# Side-chain chemistry at a nanobody interface with an archaeal SlyX family protein

An acidic helical surface poses a chemical problem for a binder. Its nonpolar patches offer something to bury, but they lie among carboxylates and amides that are costly to strip of water unless they find new partners. The target here, a SlyX family protein from Archaea, presented such a surface to a 125-residue nanobody (VHH). Every structure and every effect on binding described below was predicted by computation, and none was measured.

Target sequence: MNQQEELMDSILNTDLEIIETVRSLQKENWNDENLKNQVTDLLKIHDETITKLRSLQSDDHGCDCGHDHS

Starting nanobody: QVQLQESGGGLVQAGGSLRLSCAASGRSISDYAMGWFRKAPGKEREFVAAIRRISGIPYYADSVKGRFAFSRDNAKNTVYLQMNSLKPEDTAVYYCVAAKYLLGGGYSADDFDYWGQGTQVTVSS

Residues are numbered sequentially along each chain, without an antibody numbering scheme. In the starting model, the nanobody's CDR2 loop gathered around target E17. Binder R52 lay against it, R53, I54 and S55 hydrogen-bonded to it through their backbones, and I57 reached target Q38. From CDR3, binder K100 made a backbone hydrogen bond to target N13, Y101 met target D9 and L12, and L103 rested on target L16.

A script chose the replacements. Each variant was built on the best design so far and compared with it, and only improvements were carried forward.

## The CDR2 loop and the edge of CDR3

The first variant, I54→Y in CDR2, was predicted to be harmful. The binder's isoleucine had nestled among target N13, T14, E17, L42 and I45, whereas the tyrosine variant could not be placed reliably on the target. A recess suited to a compact, branched side chain probably had too little room for a phenol ring.

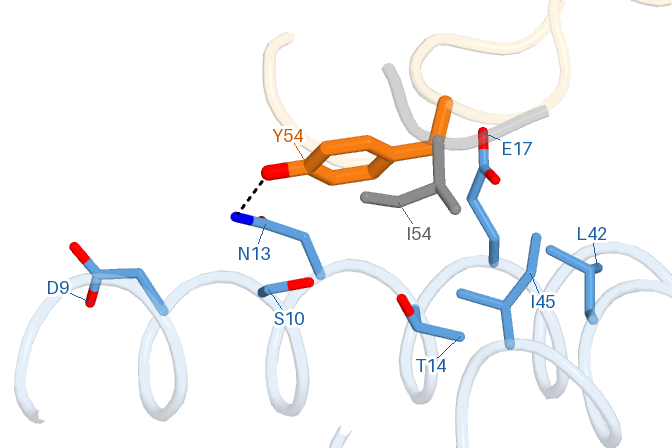
Binder I54→Y near target N13, T14, E17, L42 and I45, with the old side chain in gray, the new one in orange and target residues in blue. Each close-up shows one of several predicted models, with close polar atoms joined by dashes; some don't hold up in repeat predictions, and the text doesn't count them.

Pairing R53→K in CDR2 with G105→Q in CDR3 was predicted to be harmless, with no real gain. Lysine kept arginine's positive charge, its contact with target N13 and its backbone bond to E17, suggesting that the guanidinium group was dispensable. At binder position 105, glycine had only grazed target E20, and glutamine did no more than graze E20 and S24.

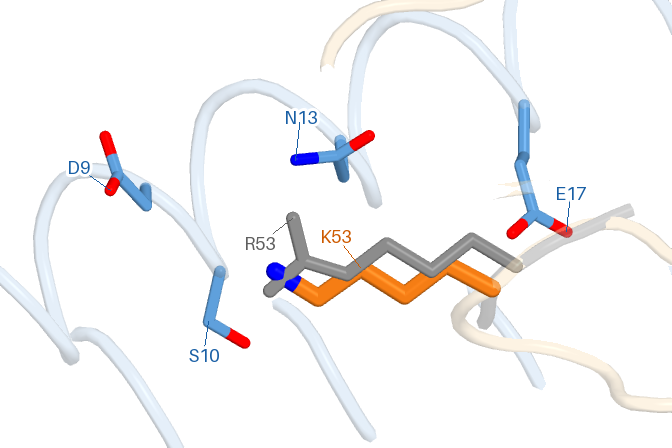
Binder R53→K beside target D9, S10, N13 and E17.

On its own, G105→Q was likewise predicted to be harmless. The glutamine brushed target E20 and K27, and binder K100 lost its backbone bond to target N13 at no evident cost. Position 105 seemed too peripheral for an added amide to find a firm partner.

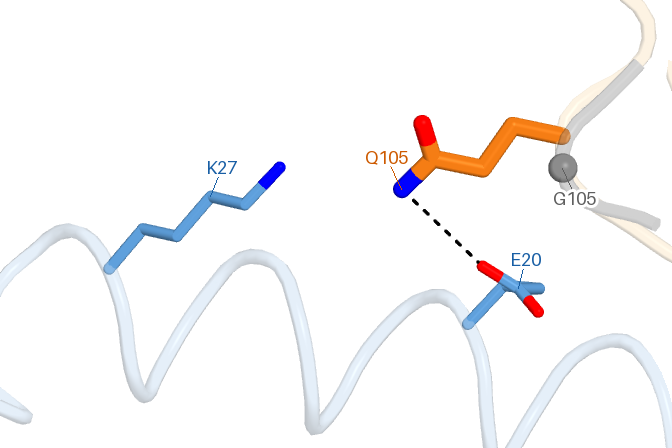
Binder G105→Q with target E20 and K27.

The CDR3 replacement L103→Y was predicted to be helpful, and this variant became the best design so far. Both side chains lay against target L16, so the gain involved no new partner. A broad aromatic face may have covered that leucine more fully, although the contacts alone did not establish this.

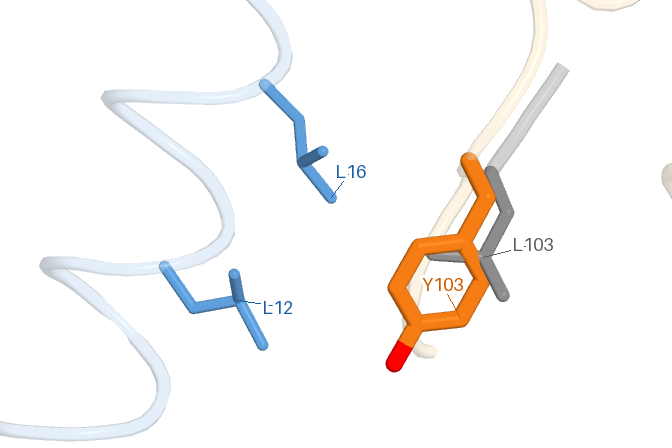
Binder L103→Y next to target L12 and L16.

## The flanks of E17

A variant combining I57→N in CDR2 with G104→R in CDR3 was predicted to be harmful. Isoleucine had leaned on target Q38, while asparagine only skimmed N37, Q38 and D41. Binder position 104, formerly in faint contact with target E20, now made a backbone hydrogen bond to S24.

The whole nanobody also shifted. Its R52 gained a salt bridge to target E20, contact with T21 and a hydrogen bond to S24, but its R53 left target N13 and its Y101 let go of D9. The new polar interactions apparently did not repay those losses, and neither replacement could be blamed individually.

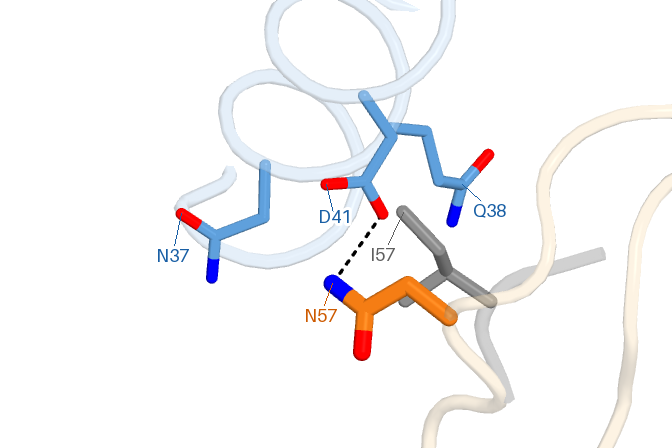
Binder I57→N near target N37, Q38 and D41, with the old binder laid onto the new pose.

For S55→Y in CDR2, the prediction was strongly harmful. Serine had hydrogen-bonded to target E17 through both its backbone and its side chain, and with tyrosine no dependable binding arrangement emerged. Tyrosine also carries a hydroxyl, but at the end of a long, rigid ring that may not have fitted between target E17 and the helix bearing Q38 and L42.

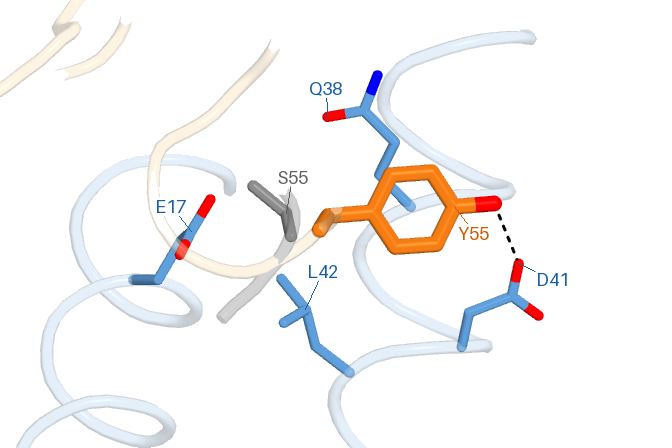
Binder S55→Y among target E17, Q38, D41 and L42.

Together, R52→K in CDR2 and Y101→N in CDR3 were predicted to be harmful. Binder R52 had lain along target E17 and E20, while Y101 had covered D9 and L12 and hydrogen-bonded to D9. The variant's position on the target was uncertain. Lysine preserves charge but lacks arginine's flat end, and asparagine gives up the aromatic surface, so either change could have been responsible.

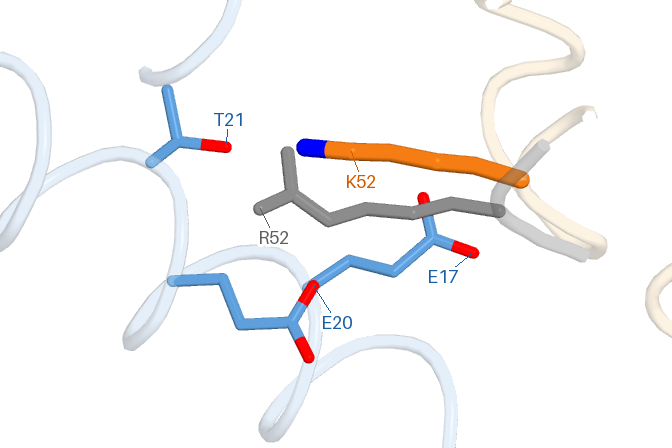
Binder R52→K beside target E17, E20 and T21.

## CDR3 near L16 and the recess around I54

The conservative CDR3 replacement L102→M was predicted to be harmful. Leucine and methionine each made only glancing contact with target L16, so the contacts did not explain the result.

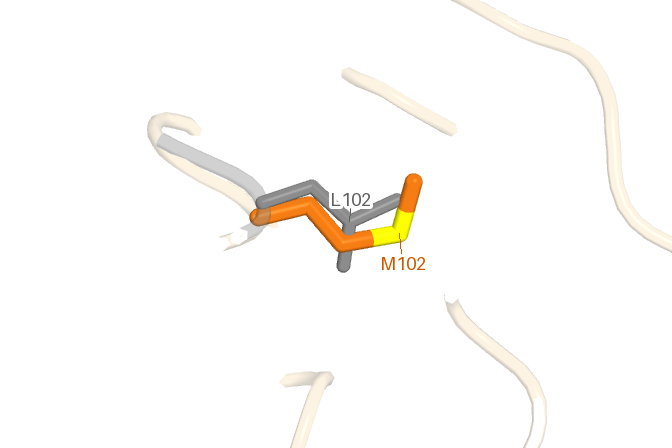
Binder L102→M, with no target residue close enough to be drawn.

Introducing L102→F and G104→P into CDR3 was also predicted to be harmful. Both positions had been at the margin of the interface, yet phenylalanine now pressed against target E20 and proline against L16, I19 and E20. More contact was therefore no guarantee of improvement. Crowding a carboxylate with nonpolar groups can hinder its hydration, and proline restricts a backbone that glycine leaves free. Either effect might have outweighed the added packing.

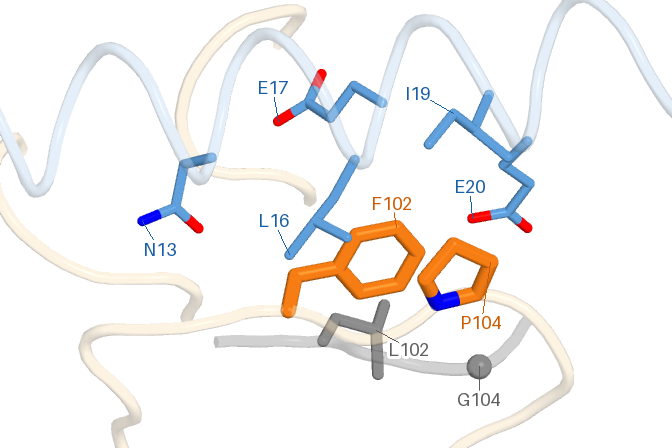
Binder G104→P and L102→F along target N13, L16, E17, I19 and E20.

The combination of I54→L in CDR2 and G104→D in CDR3 was predicted to be severely harmful, and it yielded no trustworthy model of the complex. Leucine has isoleucine's volume but branches farther from the backbone, which may have spoiled the fit against target T14, L42 and I45. Aspartate, meanwhile, brought a negative charge to a position that had been close to target E20. Poor shape and charge repulsion could not be told apart here.

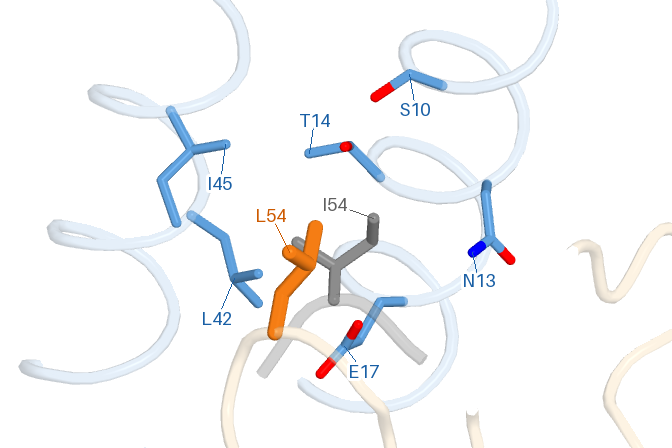
Binder I54→L among target N13, T14, E17, L42 and I45.

When I54→Y was combined with L102→F, the predicted effect was again very harmful. No convincing docking remained to replace the close fit of binder I54 or the light touch of L102 on target L16. The tyrosine was the likelier cause, since it had already unsettled the complex by itself, whereas F102 had appeared in a variant that still docked.

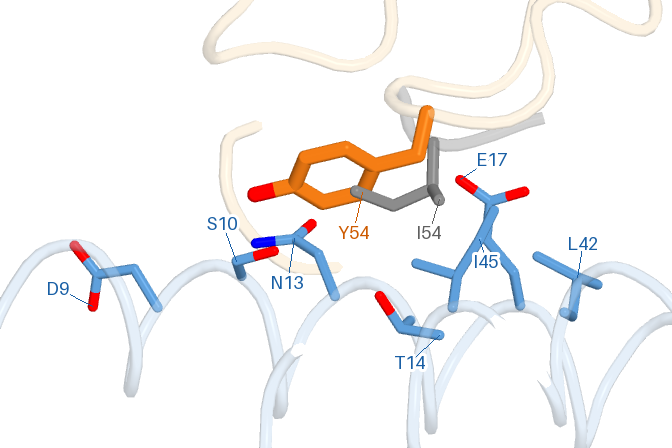
Binder I54→Y near target N13, T14, E17, L42 and I45, with the variant laid onto the earlier design's pose.

## The patches around L12 and L42

Removing a hydroxyl from CDR3 through Y101→F was predicted to be helpful, and the replacement joined Y103 in the best design so far. The hydrogen bond to target D9 disappeared, but the ring stayed against D9 and L12 and now also met N13. Elsewhere, binder R53 lost its backbone bond to target E17, and I54 lost its packing against that residue. These changes did not clearly account for the gain, though they suggested that the ring mattered more than the hydroxyl. An exposed hydrogen bond often earns little because water can satisfy both partners.

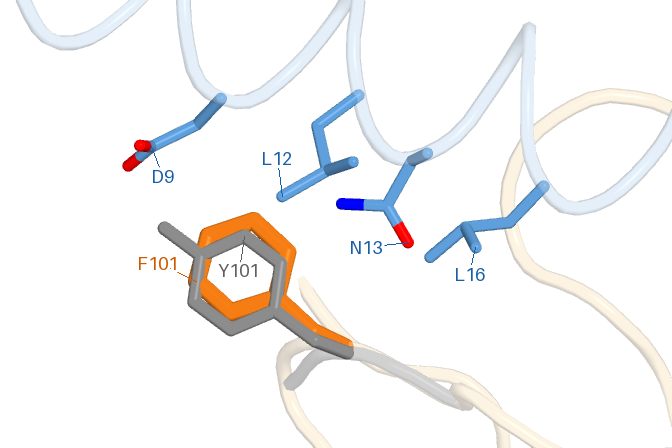
Binder Y101→F against target D9, L12, N13 and L16.

The CDR2 pair S55→L and P58→I was predicted to be helpful, and both replacements were carried forward. Leucine gave up serine's side-chain bond to target E17 but kept the backbone bond, and it reached target Q38, D41 and L42. Binder I54 also regained its packing against E17. A flexible aliphatic side chain plausibly filled space that tyrosine's ring could not use.

Neither proline nor isoleucine at binder position 58 made lasting contact with the target. Removing a proline can nevertheless alter a loop, so the benefit could not be assigned to L55 alone.

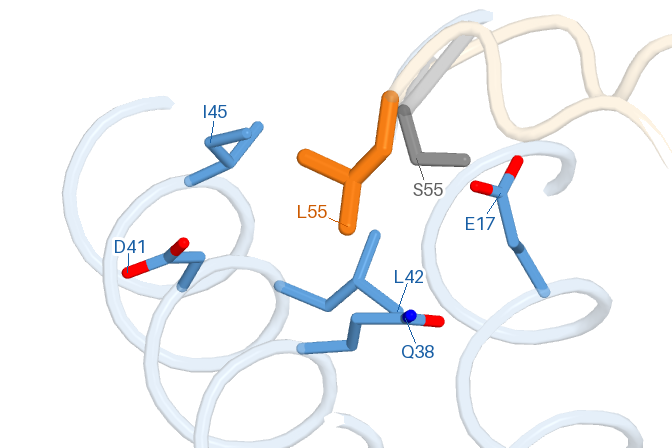
Binder S55→L among target E17, Q38, D41, L42 and I45.

## The face bearing N13 and its surroundings

A variant with R53→I in CDR2 and L102→M in CDR3 was predicted to be helpful and became the best design so far. Isoleucine kept arginine's contact with target N13, and the backbone bond from position 53 to E17 returned. Methionine lightly touched target N13 as well as L16, which leucine had also brushed.

Since L102→M alone had been unfavorable, isoleucine was the more plausible source of the gain, perhaps because its branched side chain steadied the backbone facing E17. The surrounding design had changed since that test, however, so this remained an inference. Even on this acidic surface, position 53 did not appear to need a positive charge.

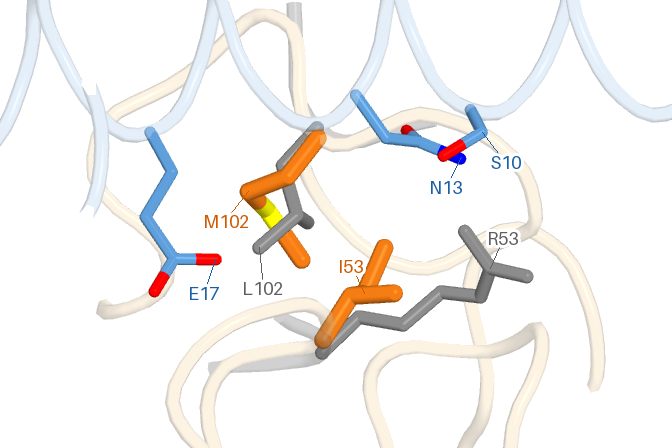
Binder R53→I and L102→M, with target S10, N13 and E17.

At the edge of CDR3, G105→N was predicted to be harmless but brought no advantage, and glycine was retained. Asparagine, like glycine, just skirted target E20. This agreed with the indifference seen earlier for glutamine.

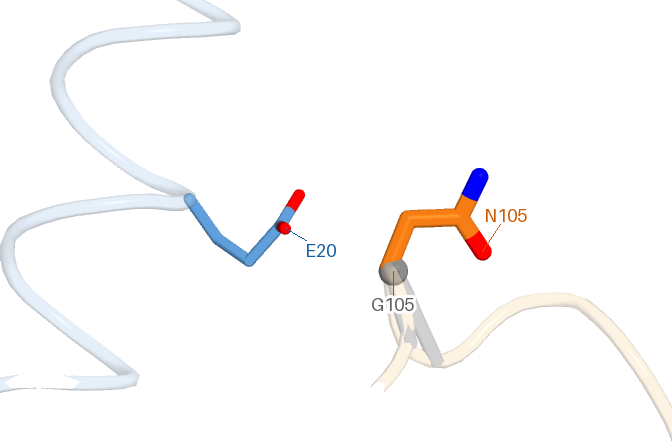
Binder G105→N near target E20.

The reversal F101→Y was predicted to be harmless, leaving the best design so far unchanged. Tyrosine recovered the hydrogen bond to target D9 and kept the ring against D9 and L12, while giving up contact with N13. Phenylalanine's earlier advantage thus seemed to depend on the rest of the design, with the aromatic ring as the constant feature.

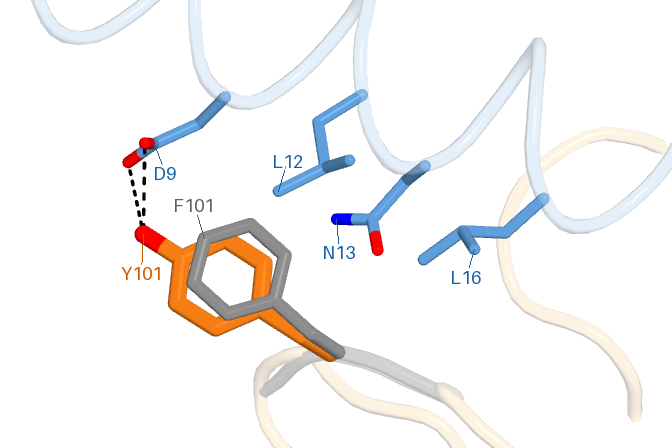
Binder F101→Y against target D9, L12, N13 and L16.

Making I54→Y and F101→Y together was predicted to be highly harmful. Binder I54 had filled the recess lined by target N13, T14, E17, L42 and I45, and F101 had covered D9, L12 and N13, but the variant had no credible placement. Because F101→Y alone was tolerated in the same design, the damage pointed to tyrosine at position 54.

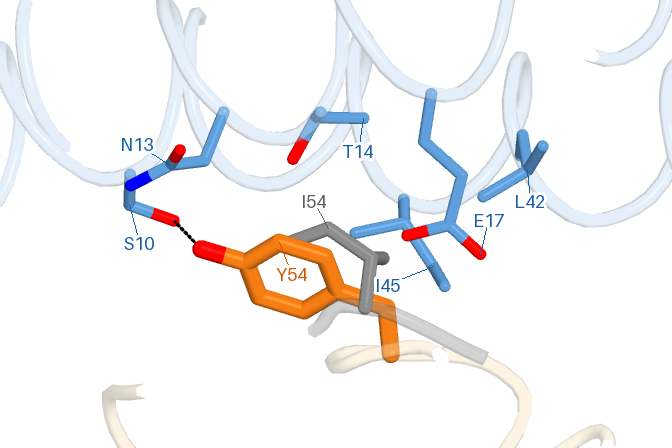
Binder I54→Y among target N13, T14, E17, L42 and I45.

## The interface as a whole

The best design overall carried R53→I, S55→L, P58→I, Y101→F, L102→M and L103→Y. It was predicted to bind far better than the starting nanobody, and its interface was modelled with confidence. In that model, binder K100 formed a salt bridge with target D9 alongside its backbone bond to N13.

Final nanobody: QVQLQESGGGLVQAGGSLRLSCAASGRSISDYAMGWFRKAPGKEREFVAAIRIILGIIYYADSVKGRFAFSRDNAKNTVYLQMNSLKPEDTAVYYCVAAKFMYGGGYSADDFDYWGQGTQVTVSS

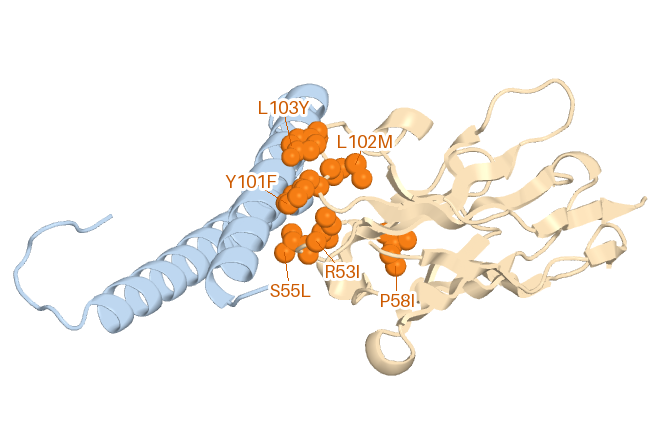
The whole final complex, with the target in pale blue, the binder in pale orange and the side chains that differ from the start as orange spheres.

The predictions favored a binder that met target E17 with backbone hydrogen bonds from positions 53 to 55 and covered the neighboring surface with nonpolar side chains. In CDR2, this meant isoleucine at 54 in the recess by target T14, L42 and I45, with aliphatic residues at 53 against N13 and at 55 and 57 toward Q38. In CDR3, the preference was for an aromatic ring at 101 over target D9 and L12, and tyrosine at 103 over L16. Positive charge was retained at binder R52 and K100, beside target E17 and D9, although neither was tested alone.

The predictions argued most clearly against tyrosine at binder positions 54 and 55. Leucine at 54, asparagine at 57 or 101, lysine at 52, phenylalanine at 102 and every replacement of G104 appeared only in unfavorable pairs, and so warranted a more tentative caution. Amide side chains at position 105 offered no predicted benefit.